The target is a bacterial thioesterase, an enzyme that hydrolyzes thioester bonds. Its binding site combines the exposed edge of a β-sheet with a neighboring helix and the loops around them.

Target sequence: MKSTTEINVRFSDCDPMGHVNNANYFTYMEQARVVFFKNFYDLPTEGHVGPETFPFILAEISCRFLKPVFVDQNLVVHLRVSEVKNSSFFFEYELKEKSTGDLAATGKSAQVYYDYKIGKPMPLPKEFREKLLR

The starting design was a 64-residue minibinder that paired its third strand with that sheet edge, with its helix and C-terminal tail also meeting the target.

Starting binder sequence: MRFRITVTLADGETRTLEIDTDEPITFADVLEYARAFLELFEDEVDYEVTIKFLDGSPVPDFVS

Backbone model:
């Protein structure tokens, strides 16, 4: 399963040199996950996303920075499911500058399906797992 | 909460910040540590940053 998210780079995302502070790429990747799961669950635009609604945690996230992005640019984030395990699933990200198609960054993340009440990982429900693999 | 931020430079050299705190913190808080740390690498190109959560404490993935 895949999703696409458009990010409008804000002036506040950038350092005084005029390019995106690279820590903000993790925020763009987070927004891509929100978009993915709103579509995945057919949630209304005004719906809240959080641990009580979506029972999973972030175990690891990484980003490789290839090309700087500036305040007057926009990014398109391509997110795909790359692997599904018993209690965990993995995303891969491509962050491209919208006007040129240039690859600005790549990313990966590992999410764990988690029961907050008992504080433990749990197996992915069969329907959830099957939908991730679509 | 315990997490590690690793910067891997183009030549394979790494730099690491590890944070261990008694307080529950959000992913947004983790990113503020990353922002401060990555300022040290503002002149670098083609590098990778990895954030790993180390003690199994839940970090909610989403904000709305």
């Amino acid at each position: 399963m895949k999703s696409t998210t458009e990010i409008n780079v804000r002036f506040s995302d950038c350092d005084p040199m005029g390019h995106v502070n690279n820590a903000n790429y993790f925020t763009y990747m987070e927004q891509a996950r929100v978009v993915f799961f709103k579509n995945f669950y057919d949630l209304p635009t005004e719906g809240h996303v959080g641990p009580e609604t979506f029972p999973f945690i972030l175990a690891e996230i990484s980003c490789r920075f290839l090309k700087p992005v500036f305040v007057d640019q926009n990014l398109v984030v391509h997110l795909r499911v790359s692997e599904v395990k018993n209690s965990s699933f993995f995303f891969e990200y491509e962050l491209k500058e919208k006007s040129t198609g240039d690859l600005a960054a790549t990313g990966k993340s590992a999410q764990v399906y988690y029961d907050y009440k008992i504080g433990k990982p749990m197996p992915l429900p069969k329907e959830f797992r099957e939908k991730l693999l679509r | 909460m315990r997490f590690r931020i690793t910067v891997t430079l183009a030549d394979g050299e790494t730099r690491t910040l590890e944070i261990d705190t008694d307080e529950p913190i959000t992913f947004a808080d983790v990113l503020e540590y990353a922002r401060a740390f990555l300022e040290l690498f503002e002149d670098e190109v083609d590098y990778e940053v990895t954030i790993k959560f180390l003690d199994g404490s839940p970090v909610p993935d989403f904000v709305s």

All structures here were computed rather than measured, so every effect on binding is a prediction. Each variant was made from the template, meaning the best design so far. Edited residues belong to the binder, and the partners they touch belong to the target.

## Variant 1: E39Q+D46E+Y47G+K52E

Binder D46 formed a salt bridge with target R64 and a backbone bond with F65, while Y47 packed against F65 and hydrogen-bonded to N22. K52 grazed A59 and E60, and E39 had no steady partner.

Applied together, these edits were predicted to be detrimental to binding. E46 lost its contacts, G47 kept only its backbone bond, and E52 sat beside the like charge of E60. Loosening the start of the strand probably contributed, as might the repulsion.

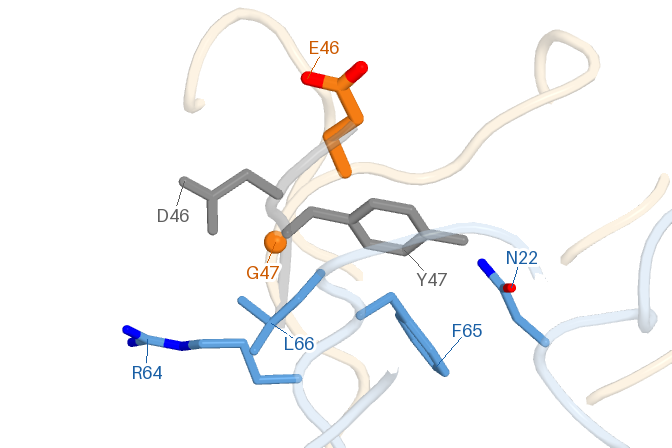
Y47G and D46E near target N22, R64 and F65, with old side chains gray, new ones orange and target residues blue. In every panel, a dashed line is a polar contact in that particular model; the description keeps to bonds found in a majority of the models.

## Variant 2: V49F+K52S

Binder V49 rested against target F26 and F65 and paired its backbone with C63, while K52 made only glancing contact.

Modelled binding after these edits was far worse than the template's. F49 kept the same partners and S52 gained a hydrogen bond to E60, so the contacts do not explain the drop. A phenyl ring may simply have been too bulky between the target's aromatics.

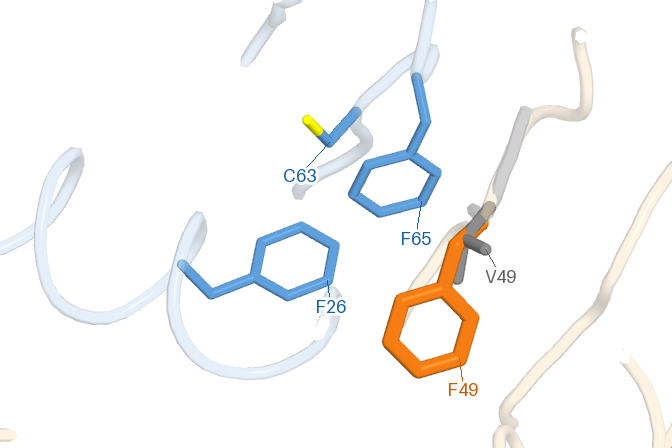
V49F with target F26, C63 and F65.

## Variant 3: R35L+T50S

On the binder's helix, R35 hydrogen-bonded to target N24. On its strand, T50 lay against E60 and S62.

This variant was expected to bind more weakly than the template. L35 leaned on N21 instead, and S50 exchanged its packing for a hydrogen bond to E60. Either leucine's poor match to a polar patch or the loss of threonine's strand-favoring branch could have been responsible.

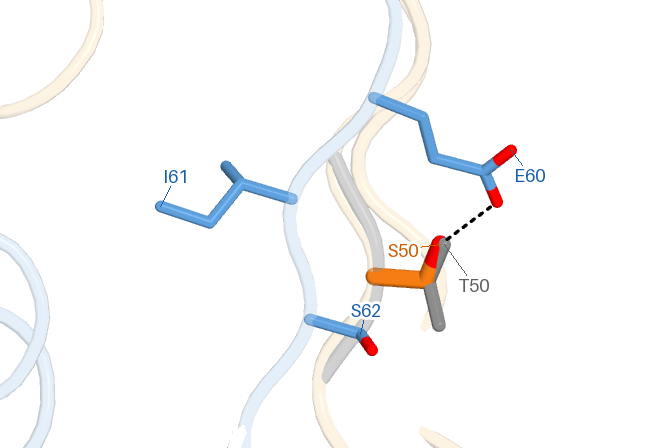
T50S beside target E60, I61 and S62.

## Variant 4: E48F+I51S+F53R+G56A

Binder I51 packed against target F26 and I61, and F53 against L58 and A59. E48 lay along R64, and G56 brushed Y114.

The predicted outcome was a large loss of affinity. F48 still met R64, but S51 and R53 retained only their backbone bonds, and binder L38 slipped off N22. Strand pairing was apparently not enough without hydrophobic side chains, although no single edit was isolated.

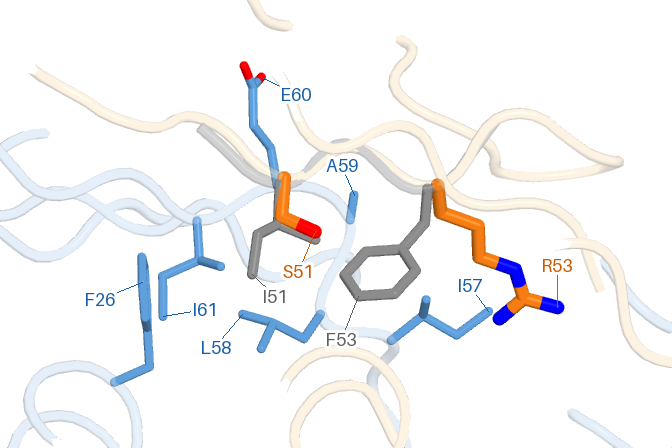
I51S and F53R facing target F26, L58, A59 and I61.

## Variant 5: D20E+V49I+P58V+F62V

In the binder's tail, F62 covered target R33, V34, F37, V49, F54 and F56, and P58 touched I57 and Y114. Binder V49 sat against F26 and F65, while D20 had no steady contact.

Computed binding was essentially unaffected. I49 and V58 kept their predecessors' partners, but V62 reached only target V34, V49 and F54. New contacts may have compensated: binder F27 met F26, and D61 formed a backbone bond with F56.

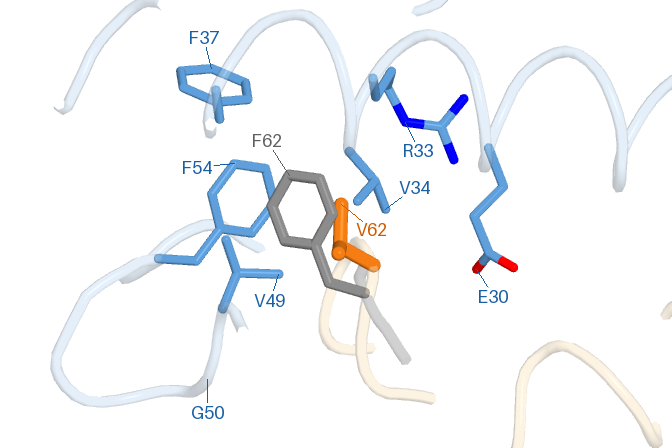
F62V among target R33, V34, F37, V49 and F54.

## Variant 6: R35K+F62Q

These edits replaced the arginine bonded to target N24 and the ring covering the largely hydrophobic patch around V34 and F54.

Relative to the template, predicted binding stayed about the same. Yet K35 and Q62 scarcely touched the target, and binder D61 lost its salt bridge with R33. The contacts do not account for this tolerance, which suggests that neither the N24 bond nor the original tail arrangement contributed much.

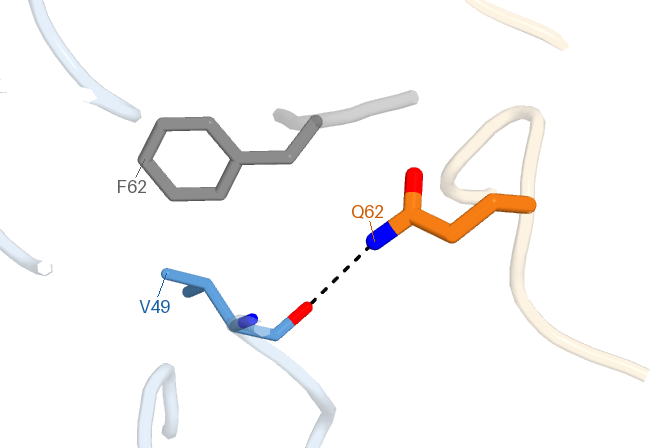
F62Q near target V49, with the old binder laid onto the new pose.

## Variant 7: D61A+F62I

Binder D61 formed a salt bridge with target R33 but also sat near the negative E30. Next door, F62 occupied the hydrophobic patch.

This pair was predicted to benefit binding, and it became the template. A61 packed against F56 and used its backbone to bond with R33 and F56. I62 kept most of the patch, and the backbone of binder V63 reached E30. Removing the acid probably let the tail settle closer, though isoleucine may share the credit.

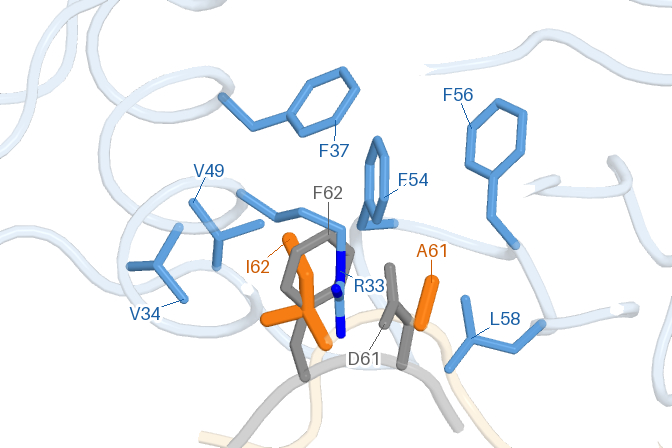
D61A and F62I with target R33, V34, F37, F54 and F56.

## Variant 8: R35W+E48A

Binder R35 still hydrogen-bonded to target N24, and E48 lay against R64.

Predicted binding after the edits was worse than the template's. W35 rested on N21 without the hydrogen bond, while A48 still touched R64. Since lysine had been tolerated at 35, a flexible, positive side chain may matter more there than that particular bond. Alanine also removed a negative charge beside R64.

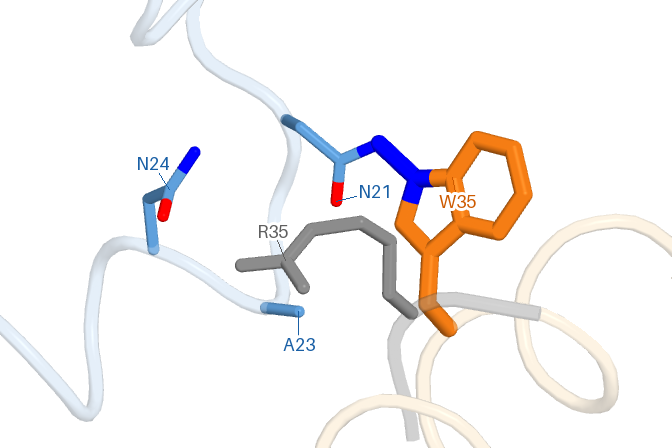
R35W near target N21, A23 and N24.

## Variant 9: E42R+V63H

Binder E42 sat near the like charge of target D15, and V63 bonded to E30 through its backbone alone.

The variant was expected to bind on par with the template, and it was not kept. R42 removed the repulsion but found no steady partner. H63 added a side-chain hydrogen bond to E30, while binder I62 lost touch with F37. Small gains and losses may have cancelled.

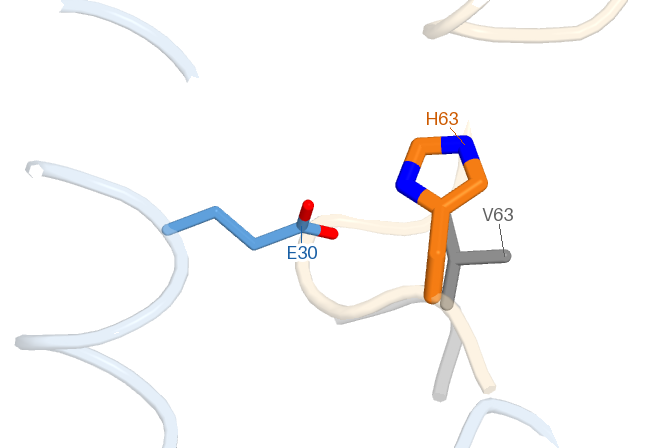
V63H beside target E30.

## Variant 10: L31F+E48D

Binder L31 reached from the helix onto target F26, while E48 rested along R64.

The computed outcome was a loss of affinity. F31 shifted to A23 and N24, binder F27 lost contact with I61, and the shorter D48 only skimmed the target strand. The larger ring may have disturbed the helix's seating, with weaker strand packing adding to the cost.

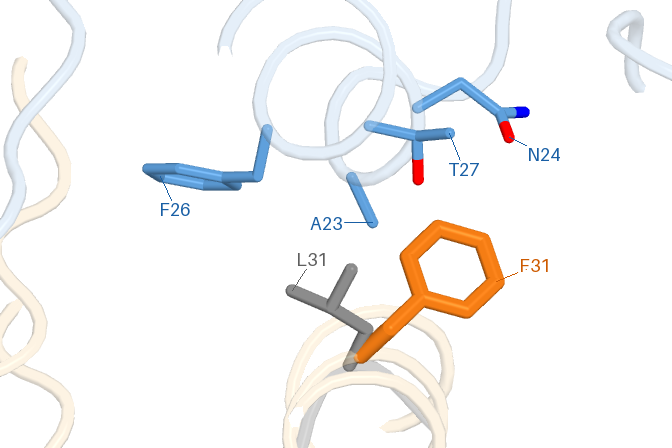
L31F among target A23, N24, F26 and T27.

## Variant 11: E42F+E48T

Two binder glutamates were replaced: E42, near target D15, and E48, against R64.

In the model, binding was about unchanged, and the template stayed. F42 found M17, and T48 preserved the packing against R64. Position 48 therefore did not appear to require a negative charge, unless a gain at 42 masked its loss.

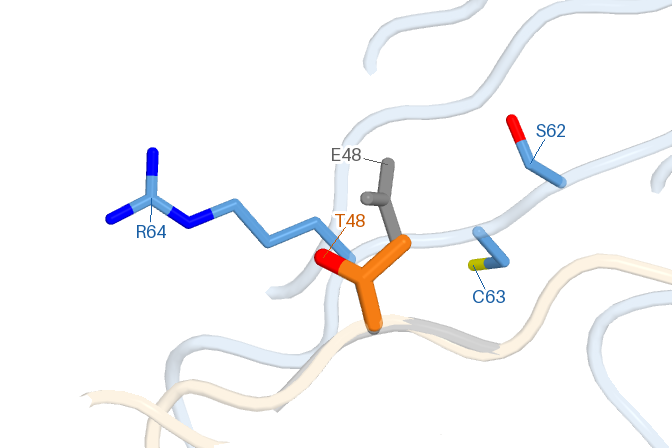
E48T alongside target S62, C63 and R64.

## Variant 12: D46S+V49R+I62V+S64G

Binder D46 held target R64 and F65, and binder V49 nestled against F26 and F65. In the tail, I62 covered the hydrophobic patch and S64 grazed a target loop.

Relative to the template, predicted binding deteriorated sharply. S46 lost the salt bridge and backbone bond, binder Y47 lost its side-chain contacts, and V62 covered less of the patch. R49 kept valine's partners and reached N22, but placing a charge among aromatics was probably costly.

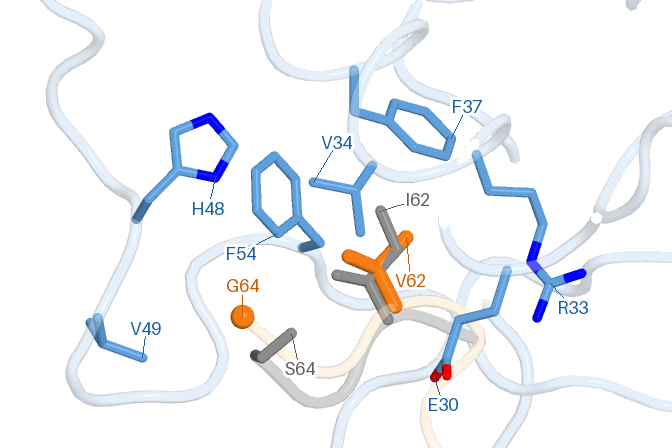
I62V and S64G near target R33, V34, F37, V49 and F54.

## Variant 13: L31F+A61T

Binder L31 touched target F26, while A61 lay on F56 and bonded through its backbone to R33 and F56.

These edits were predicted to harm binding. T61 nevertheless added contacts, including F54, I57 and Q111, and F31 stayed on F26. As in variant 10, binder F27 lost I61. That repetition points toward L31F as the problem, although it was never tested alone.

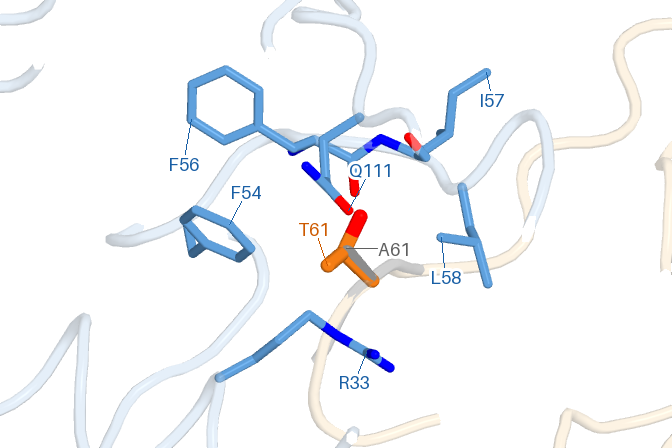
A61T with target R33, F54, F56, I57 and Q111.

## Variant 14: A34I+V63S

Binder A34 hardly reached target A23, and V63 offered E30 only a backbone bond.

Modelled binding after these edits was better than the template's, so both were carried forward. I34 packed against A23 and F26, S63 added a side-chain hydrogen bond to E30, and binder E42 no longer sat close to D15. Filling space under the helix and giving E30 a small polar partner could both have helped, though histidine's similar bond in variant 9 had brought no net gain.

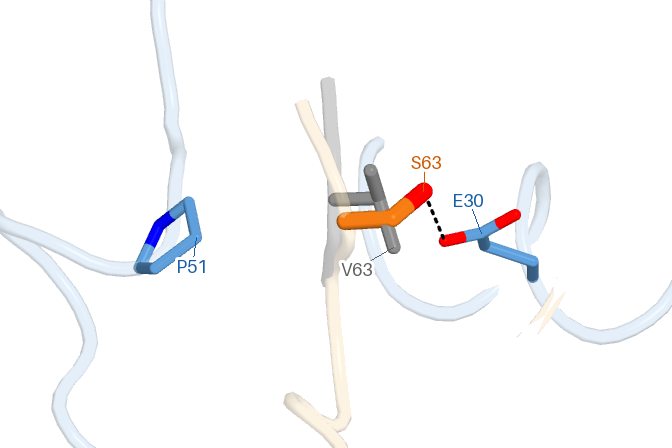
V63S near target E30 and P51.

## Variant 15: R35V+K52W

In the new template, binder R35 touched target A23 and bonded to N24, while K52 brushed A59 and E60.

Weaker binding than the template's was expected for this variant. V35 kept only the A23 contact, and W52 lay against E60. Both edits put hydrophobic groups in place of flexible, positive ones near polar target residues, which was plausibly a poor exchange.

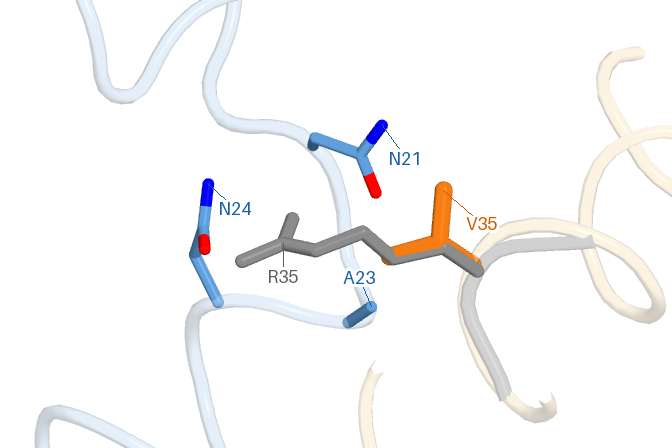
R35V beside target N21, A23 and N24.

## Variant 16: L38F+K52P

Binder L38 rested against target N22. K52, in the pairing strand, had little direct contact.

The prediction was a large loss of affinity. F38 actually touched more of the target, adding A23, F26 and F65, although binder E42 returned to the vicinity of D15. Proline lacks a backbone NH and fits β-strands poorly, making it a likely culprit, but crowding by F38 was also possible.

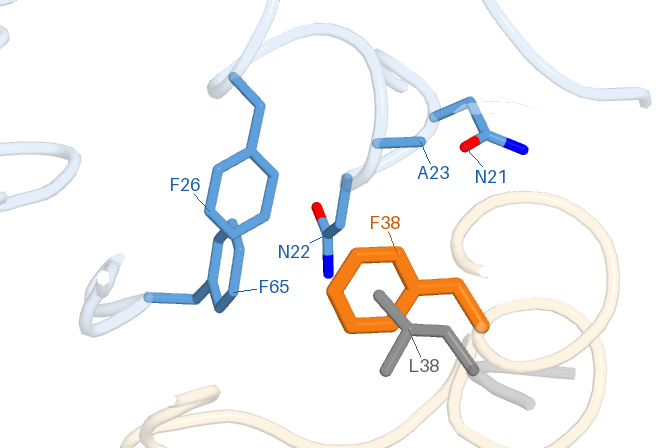
L38F among target N22, A23, F26 and F65.

## Variant 17: R35H+V49F+K52M+A61W

Binder R35 contacted target A23 and N24, binder V49 met F26 and F65, and K52 skimmed the sheet edge. A61 was tucked against F56 and L58.

Computed binding suffered greatly. W61 spread across the hydrophobic patch but lost the backbone bond to F56, and H35 bonded to N21. F49 kept its partners, yet binder F27 and I51 both came off F26, and I51 also left I61. Bulky replacements may have pried the central packing apart, consistent with variant 2.

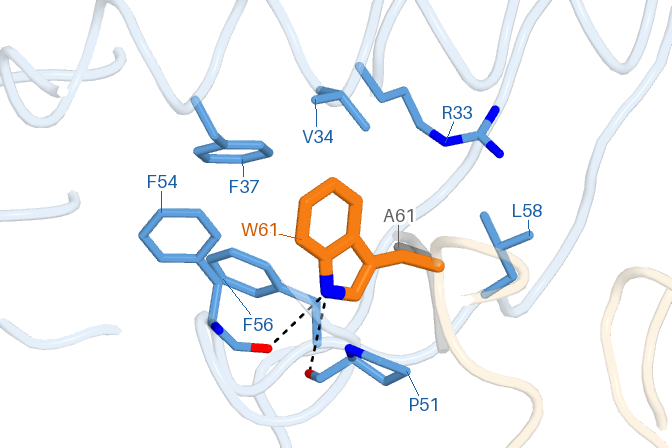
A61W with target R33, V34, F37, P51, F54 and F56.

## Variant 18: L38M+V49I

Binder L38 lay against target N22, and binder V49 against F26 and F65.

Relative to the template, predicted binding declined. M38 made no steady contact, whereas I49 kept all of valine's. Because V49I had been tolerated in variant 5, losing the leucine's packing seemed the likelier cause.

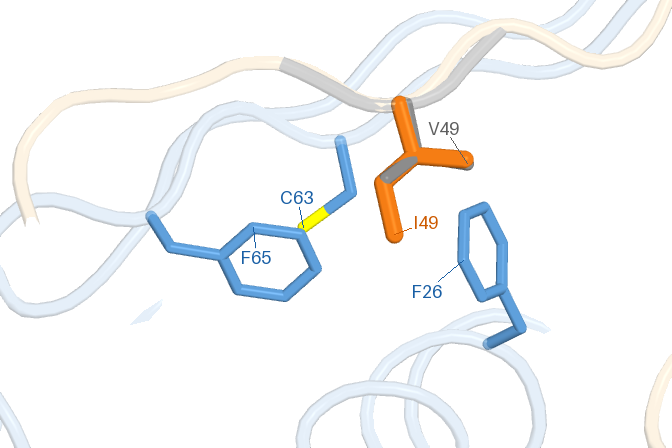
V49I facing target F26, C63 and F65.

## Variant 19: F27L+E42Q+V49I+P58K

Binder F27 packed against target F26, L58 and I61, binder V49 against F26 and F65, and P58 against I57 and Y114. E42 had no steady partner.

Together, these edits were predicted to be beneficial, and they were kept. Q42 hydrogen-bonded to D15, H19 and N22 and to the backbone of V20 and N22. I49 and the backbone of binder L38 also reached N22. In exchange, L27 lost F26, K58 lost I57, binder I34 and R35 lost their packing, and binder D43 came near the like charge of D15. A neutral amide that both donates and accepts hydrogen bonds probably suited this loop better than an acid, though E42Q was not isolated.

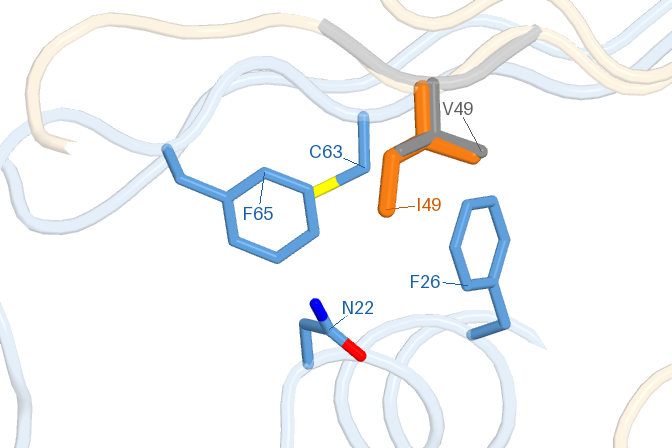
V49I with target N22, F26, C63 and F65.

## The final design

Variant 19 was the best design overall, with predicted binding far better than the start's. It carried F27L+A34I+E42Q+V49I+P58K+D61A+F62I+V63S.

Final binder sequence: MRFRITVTLADGETRTLEIDTDEPITLADVLEYIRAFLELFQDEVDYEITIKFLDGSKVPAISS

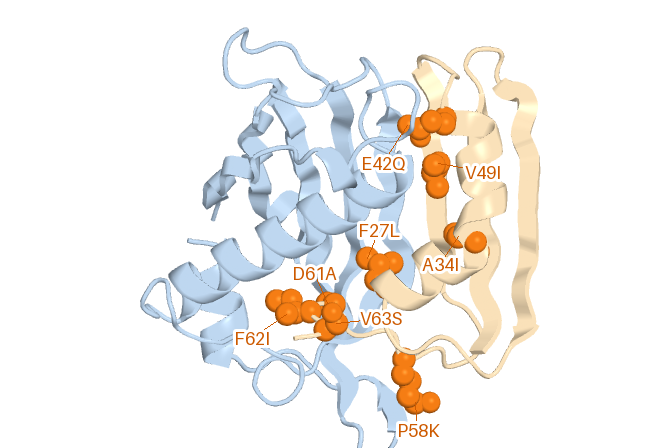
The whole final complex, with the target pale blue, the binder pale orange and side chains that differ from the start shown as orange spheres.

## What this target wants

The predictions favor a binder strand paired along the target's edge from A59 to F65 and backed by hydrophobic side chains: valine or isoleucine at binder position 49, isoleucine at 51 and phenylalanine at 53. Binder D46 and Y47 secure one end against target R64, F65 and N22.

On the binder's helix, they favor leucines at 31 and 38, a hydrophobic residue at 27, a flexible positive residue at 35, and glutamine at 42 facing the target's polar D15 loop. In the tail, they favor a small, uncharged residue at 61, isoleucine at the fairly tolerant position 62, and serine at 63 beside target E30.

The modelled results argue against aromatics at binder positions 31, 38 and 49, polar or charged residues at 49, 51 and 53, and replacing K52, especially with proline. Because every variant combined edits, these preferences remain inferences. Larger side chains often added contacts while predicted binding fell, so the better guide appears to be whether a residue fits without displacing its neighbors.